Student: The target is a bacterial DUF370 domain-containing protein: MYLHLGQDTVVRTGDVVGIFDLENSSVSKITKEFLAKSEKGGRVVNVSYELPKSFVICVEGQKSTVYITQISSTTLKKRAGFIDGISNV

The starting nanobody, numbered sequentially along its chain, is: QVQLVESGGGLVQAGGSLRLSCAASGFDVNNAIFAWFRRAPGKEREFVAAIVWIVDLTFYTDSVKGRFTISRDHAKNTVSLQMNSLRPEDTAVYYCAAAVQGNGVRLEDDYDYWGQGTRVTVSA

Tutor: All structures and changes in binding here are computational predictions, not measurements.

Student: How does the nanobody fare with D28S+Q101G+Y111P?

Tutor: D28 in CDR1 and Y111 in CDR3 have no steady partners, while Q101 grazes target G14, V16 and V17. The variant ranks lower than the start. With no reliable pose, contacts cannot explain why, though glycine and proline may disturb CDR3's shape.

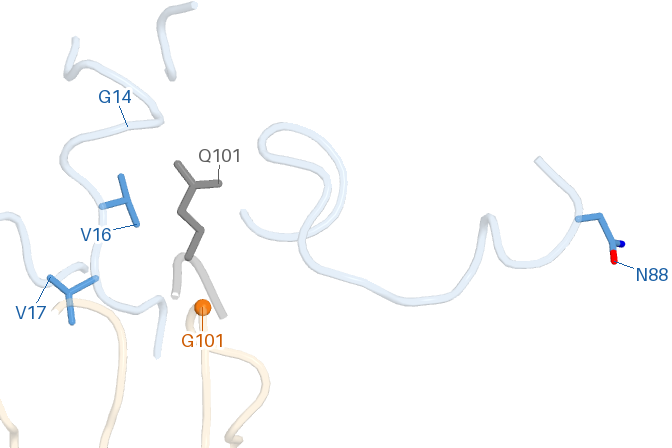
Q101G near target G14, V16 and V17, with old side chains gray, new ones orange and target residues blue. Dashes in these pictures mark polar contacts in a single prediction; a bond that most other predictions lack is treated as absent in the text.

Student: What about N31K?

Tutor: N31 in CDR1 only brushes target V17 and V59. The modelled interaction gets stronger, making this the running best. Lysine forms a salt bridge with target D15, hydrogen-bonds to the G14 backbone and rests against V59, while binder Q101 settles onto target G14. Its length and positive charge probably suit this acidic spot.

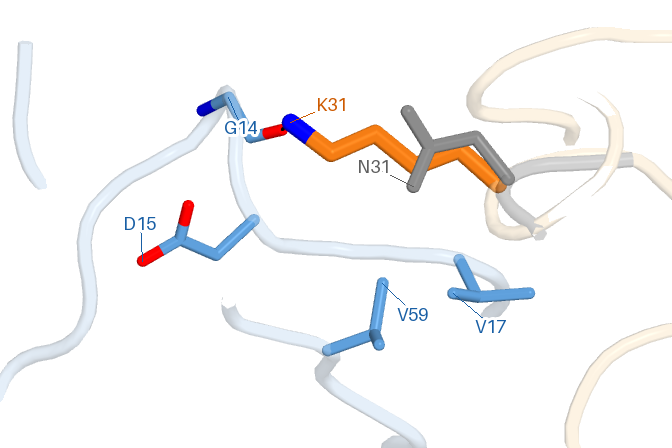
N31K beside target G14, D15, V17 and V59.

Student: And adding I54L+V55Y+G104L?

Tutor: In CDR2, I54 lies against target V59 and S64, and V55 against target F34 and I57; G104 in CDR3 skims target K77. This comes out far behind in the prediction. Tyrosine hydrogen-bonds to target S64 and L104 meets target S73 and K77, but L54 loosens and binder K31 loses both polar bonds. The added bulk may displace more valuable contacts.

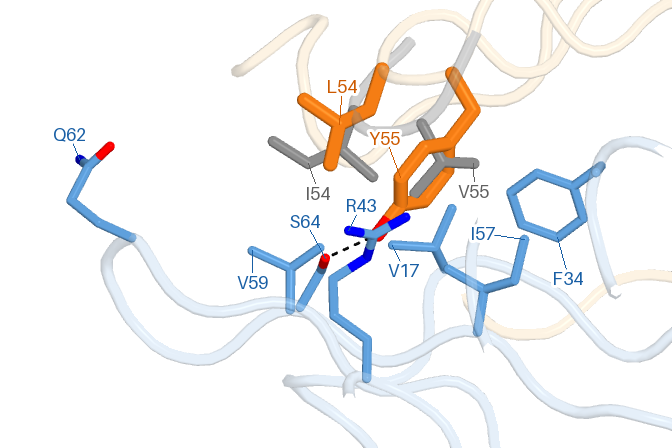
V55Y+I54L among target F34, I57, V59 and S64.

Student: What does F59Y+G102A+N103R do?

Tutor: Binder F59 sits on target F20, and G102 grazes target V17, G18 and F82. N103 touches target K77 and F82, with a backbone hydrogen bond to K77. The ranking is essentially unchanged, so nothing is kept. Tyrosine still meets F20 and arginine retains the backbone bond, which may explain the tie, although binder Q101 leaves target G14.

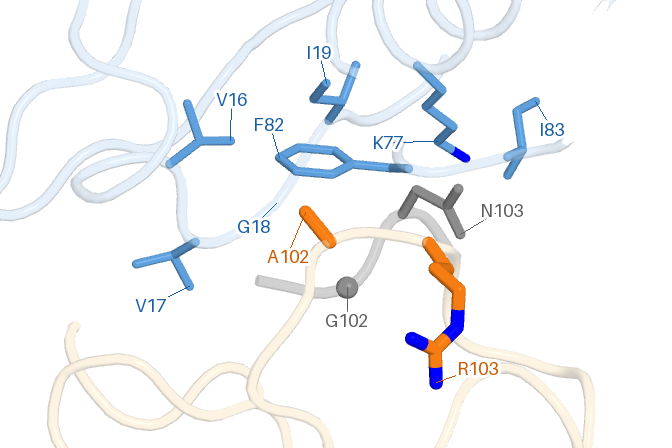
N103R+G102A near target V17, G18, K77 and F82.

Student: How about L57N+T58W in CDR2?

Tutor: L57 nestles against target F34 and F55, and T58 lightly touches target I30. The variant is far inferior by the score and has no dependable pose. Polar asparagine may suit those aromatic rings poorly, or tryptophan may be too large.

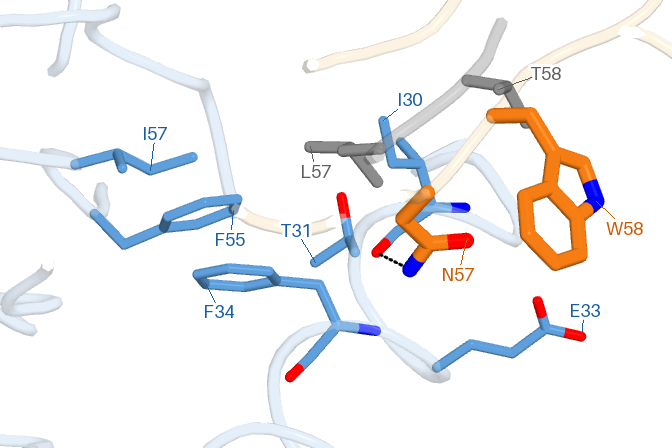
L57N+T58W beside target I30, F34 and F55.

Student: What happens with D56G+N103M?

Tutor: D56 in CDR2 has no stable contact; N103 lies against target K77 and F82. This ranks higher and becomes the running best. Methionine keeps the K77 contact and backbone bond and reaches target I19, while G56 has no steady partner and binder K31 loses its salt bridge. Hydrophobic contact with I19 plausibly helps, but either substitution could contribute.

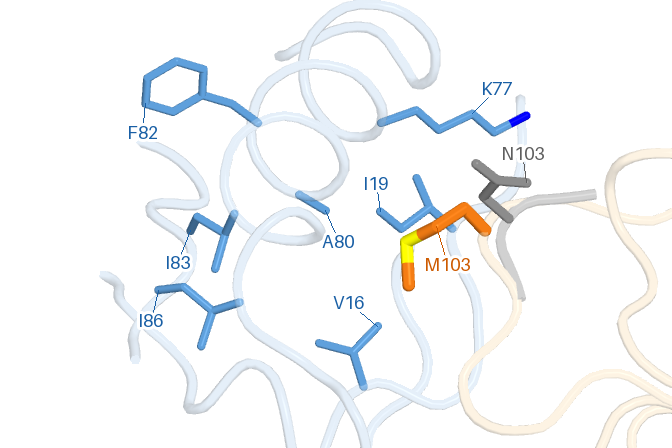
N103M among target I19, K77, A80 and F82.

Student: And G102L alone?

Tutor: G102 now shares a backbone-to-backbone hydrogen bond with target V17. The modelled interaction gets weaker. Leucine loses that bond and merely grazes V17, suggesting that a small residue lets CDR3 approach this target strand.

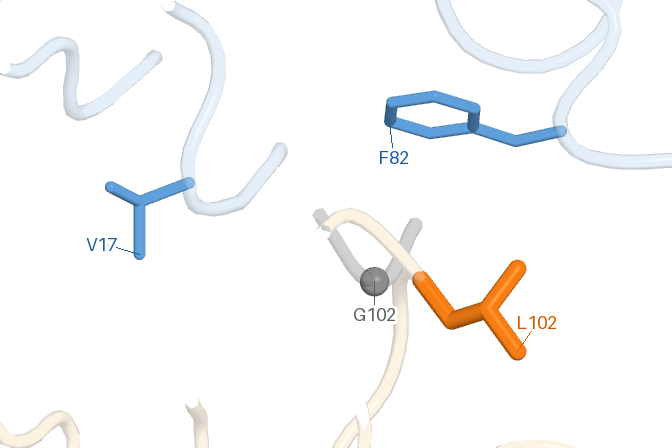
G102L near target V17 and F82.

Student: What comes of V52W+M103W+G104Q?

Tutor: V52 in CDR2 contacts target F20, M103 contacts target I19 and K77, and G104 brushes K77. The variant ranks far lower, with no trustworthy pose. Three enlargements could overcrowd the interface, though none can be singled out.

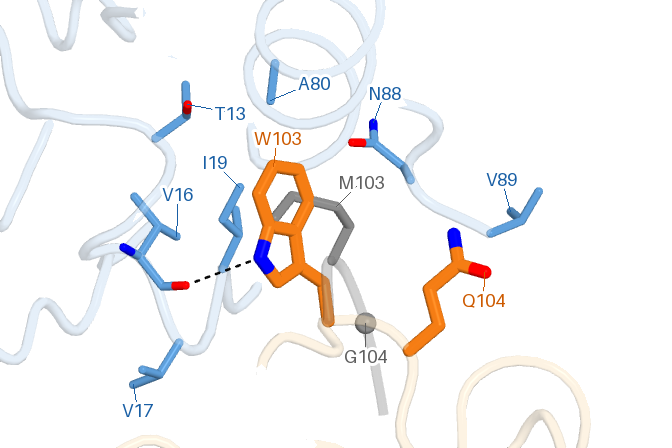
M103W+G104Q near target V16, V17, I19 and A80.

Student: What about M103T?

Tutor: It replaces the methionine lying against target I19 and K77. The prediction is about level, and methionine stays. Threonine preserves the backbone bond to K77 and leans on target F82 instead, so one contact may compensate for others.

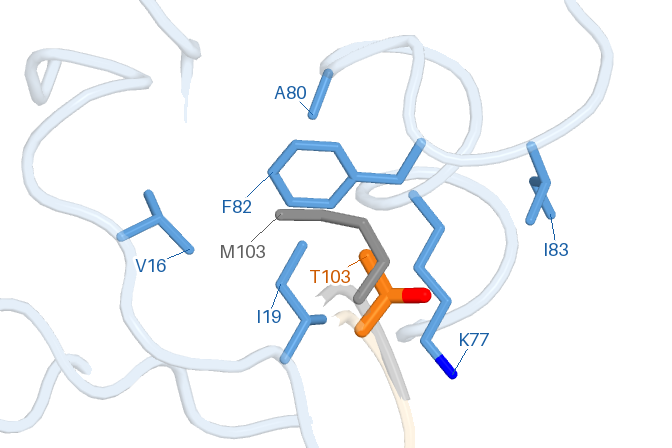
M103T beside target I19, K77 and F82.

Student: How does L57I+T58S compare?

Tutor: Binder L57 rests on target F34 and F55, with T58 just reaching target I30. It comes out far behind in the prediction. Isoleucine still meets both rings and adds target T31, and serine still grazes I30, so the contacts don't explain the drop. Isoleucine's branching near the backbone might strain CDR2.

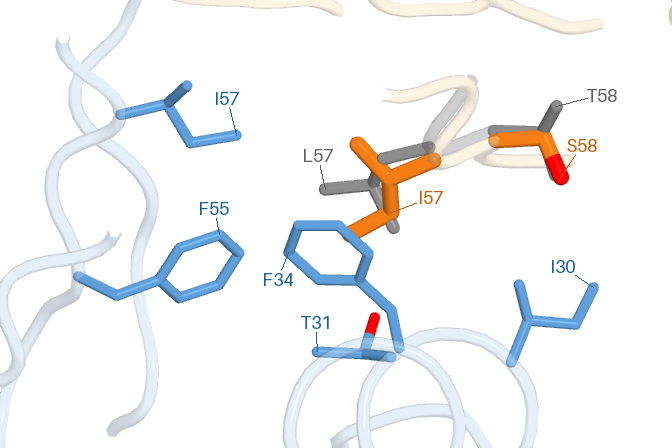
L57I+T58S near target I30, T31, F34 and F55.

Student: And V52Y+V55A+T58V?

Tutor: V52 touches target F20, V55 touches target F34 and I57, and T58 skims target I30. This is superior by the score and becomes the running best. Tyrosine spans target V17 and F20, while A55 and V58 keep the old partners. Binder N30 gains hydrogen bonds to target Q62 and the G61 backbone, and binder K31 recovers its salt bridge. These gains apparently outweigh binder I33 and V105 loosening from F20 and M103 losing its backbone bond.

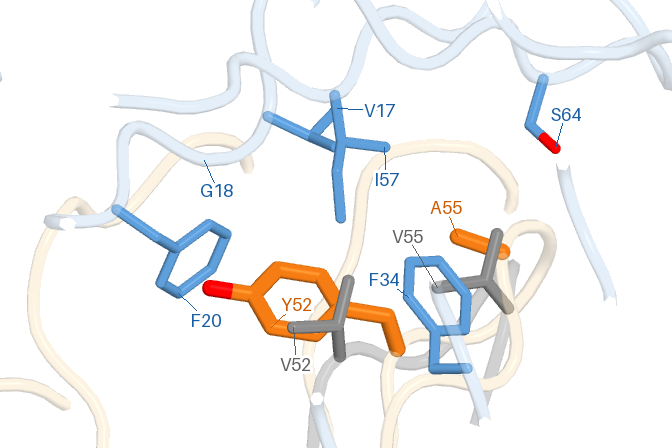
V55A+V52Y among target V17, F20, F34 and I57.

Student: What about Y52V+A55V+V105Y, which restores two valines?

Tutor: Y52 covers target V17 and F20, A55 meets target F34 and I57, and V105 in CDR3 hardly reaches F20. The variant comes out ahead in the prediction and is carried forward. The pose shifts: binder Y105, I33 and V52 gather on F20, V58 presses on target I30, and M103 pairs backbones with target I19, although binder N30 loses its hydrogen bonds. Aromatic contact with F20 may help, but it cannot be separated from the reversions.

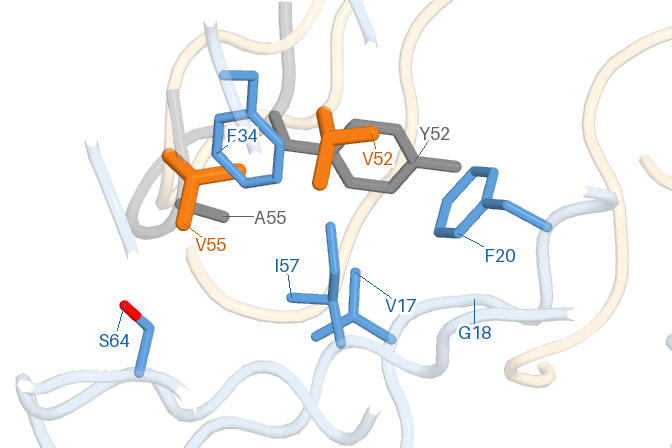
A55V+Y52V among target V17, F20, F34 and I57.

Student: What does I33T+V55P+M103L do?

Tutor: I33 in CDR1 rests on target F20, and V55 on target F34 and I57. M103 bonds to target I19 and touches K77 and A80. The modelled interaction gets much weaker, and no convincing pose emerges. Threonine may be too polar beside F20, or branched leucine may fit less well than flexible methionine.

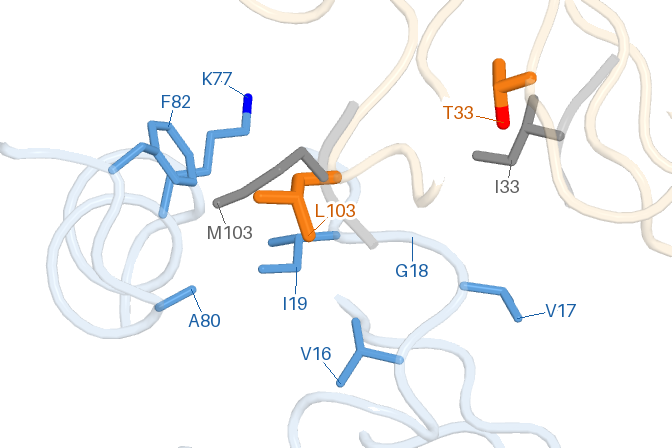
M103L+I33T near target G18, I19, K77 and A80.

Student: How does I33F+I54M+Y105F fare?

Tutor: I33 and Y105 both contact target F20, and I54 contacts target V59. It ranks far lower. Both phenylalanines meet F20, F33 adds target G18, and methionine adds target Q62. However, binder V52 loses F20, and M103 loses its I19 bond and K77 contact. An extra ring may crowd the cluster around F20.

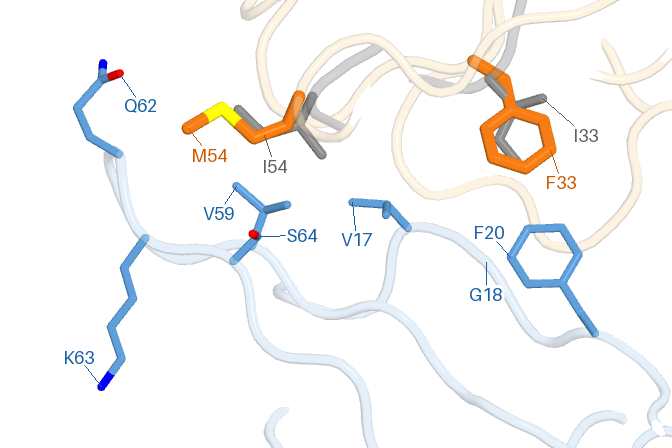
I54M+I33F beside target G18, F20, V59 and Q62.

Student: And V55P by itself?

Tutor: V55 sits against target F34 and I57. The score hardly moves, so valine remains. Proline keeps both partners and adds target S64. This suggests that the earlier drop with proline involves I33T, M103L or the combination.

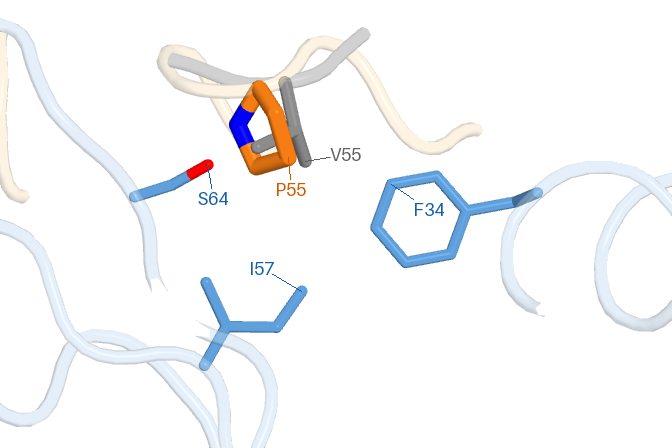
V55P beside target F34, I57 and S64.

Student: What about returning to asparagine with M103N?

Tutor: M103 pairs its backbone with target I19 and lies along K77 and A80. The variant is inferior by the score. Asparagine loses that bond and only brushes target V17, G18, I19 and F82. Methionine's nonpolar side chain probably helps hold the backbone in place.

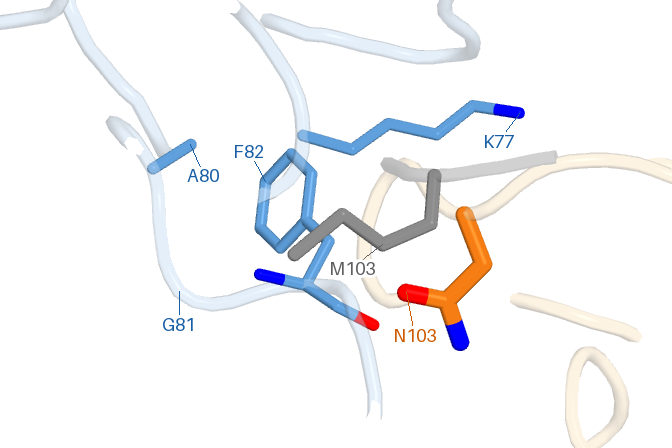
M103N near target K77, A80, G81 and F82.

Student: Which design is best overall?

Tutor: The one carrying N31K+D56G+T58V+N103M+V105Y, which ranks far above the start in the prediction: QVQLVESGGGLVQAGGSLRLSCAASGFDVNKAIFAWFRRAPGKEREFVAAIVWIVGLVFYTDSVKGRFTISRDHAKNTVSLQMNSLRPEDTAVYYCAAAVQGMGYRLEDDYDYWGQGTRVTVSA

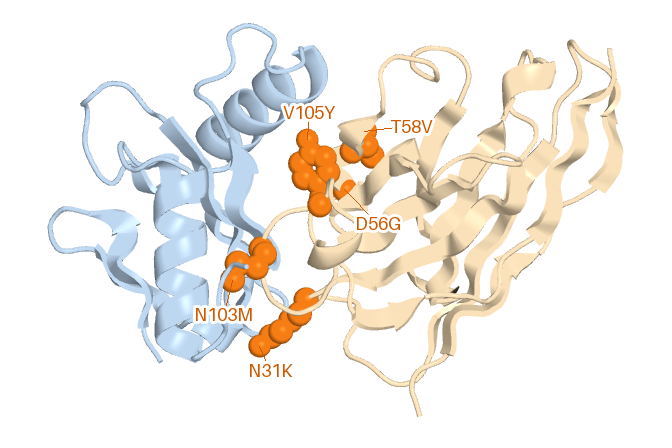
The final complex, with the target pale blue, the binder pale orange and side chains that differ from the start as orange spheres.

Student: So what does this target want from a binder?

Tutor: The predictions favor a closely fitted, mostly hydrophobic surface. Binder I33, V52, F59 and Y105 surround target F20 with aliphatic and aromatic side chains. In CDR2, I54 meets target V59, a compact residue at 55 meets target F34 and I57, and leucine at 57 meets target F34 and F55. Binder V58 and framework Y60 cover target I30.

They also favor lysine at binder position 31, facing target G14 and D15, a small residue at 102, and methionine at 103 with its backbone bonded to target I19, though threonine ties in an earlier background. They disfavor leucine at 102 and asparagine at 103. With less certainty, because those substitutions come in groups, they argue against replacing binder I33, I54 or L57, enlarging G104, or introducing tryptophans at the interface.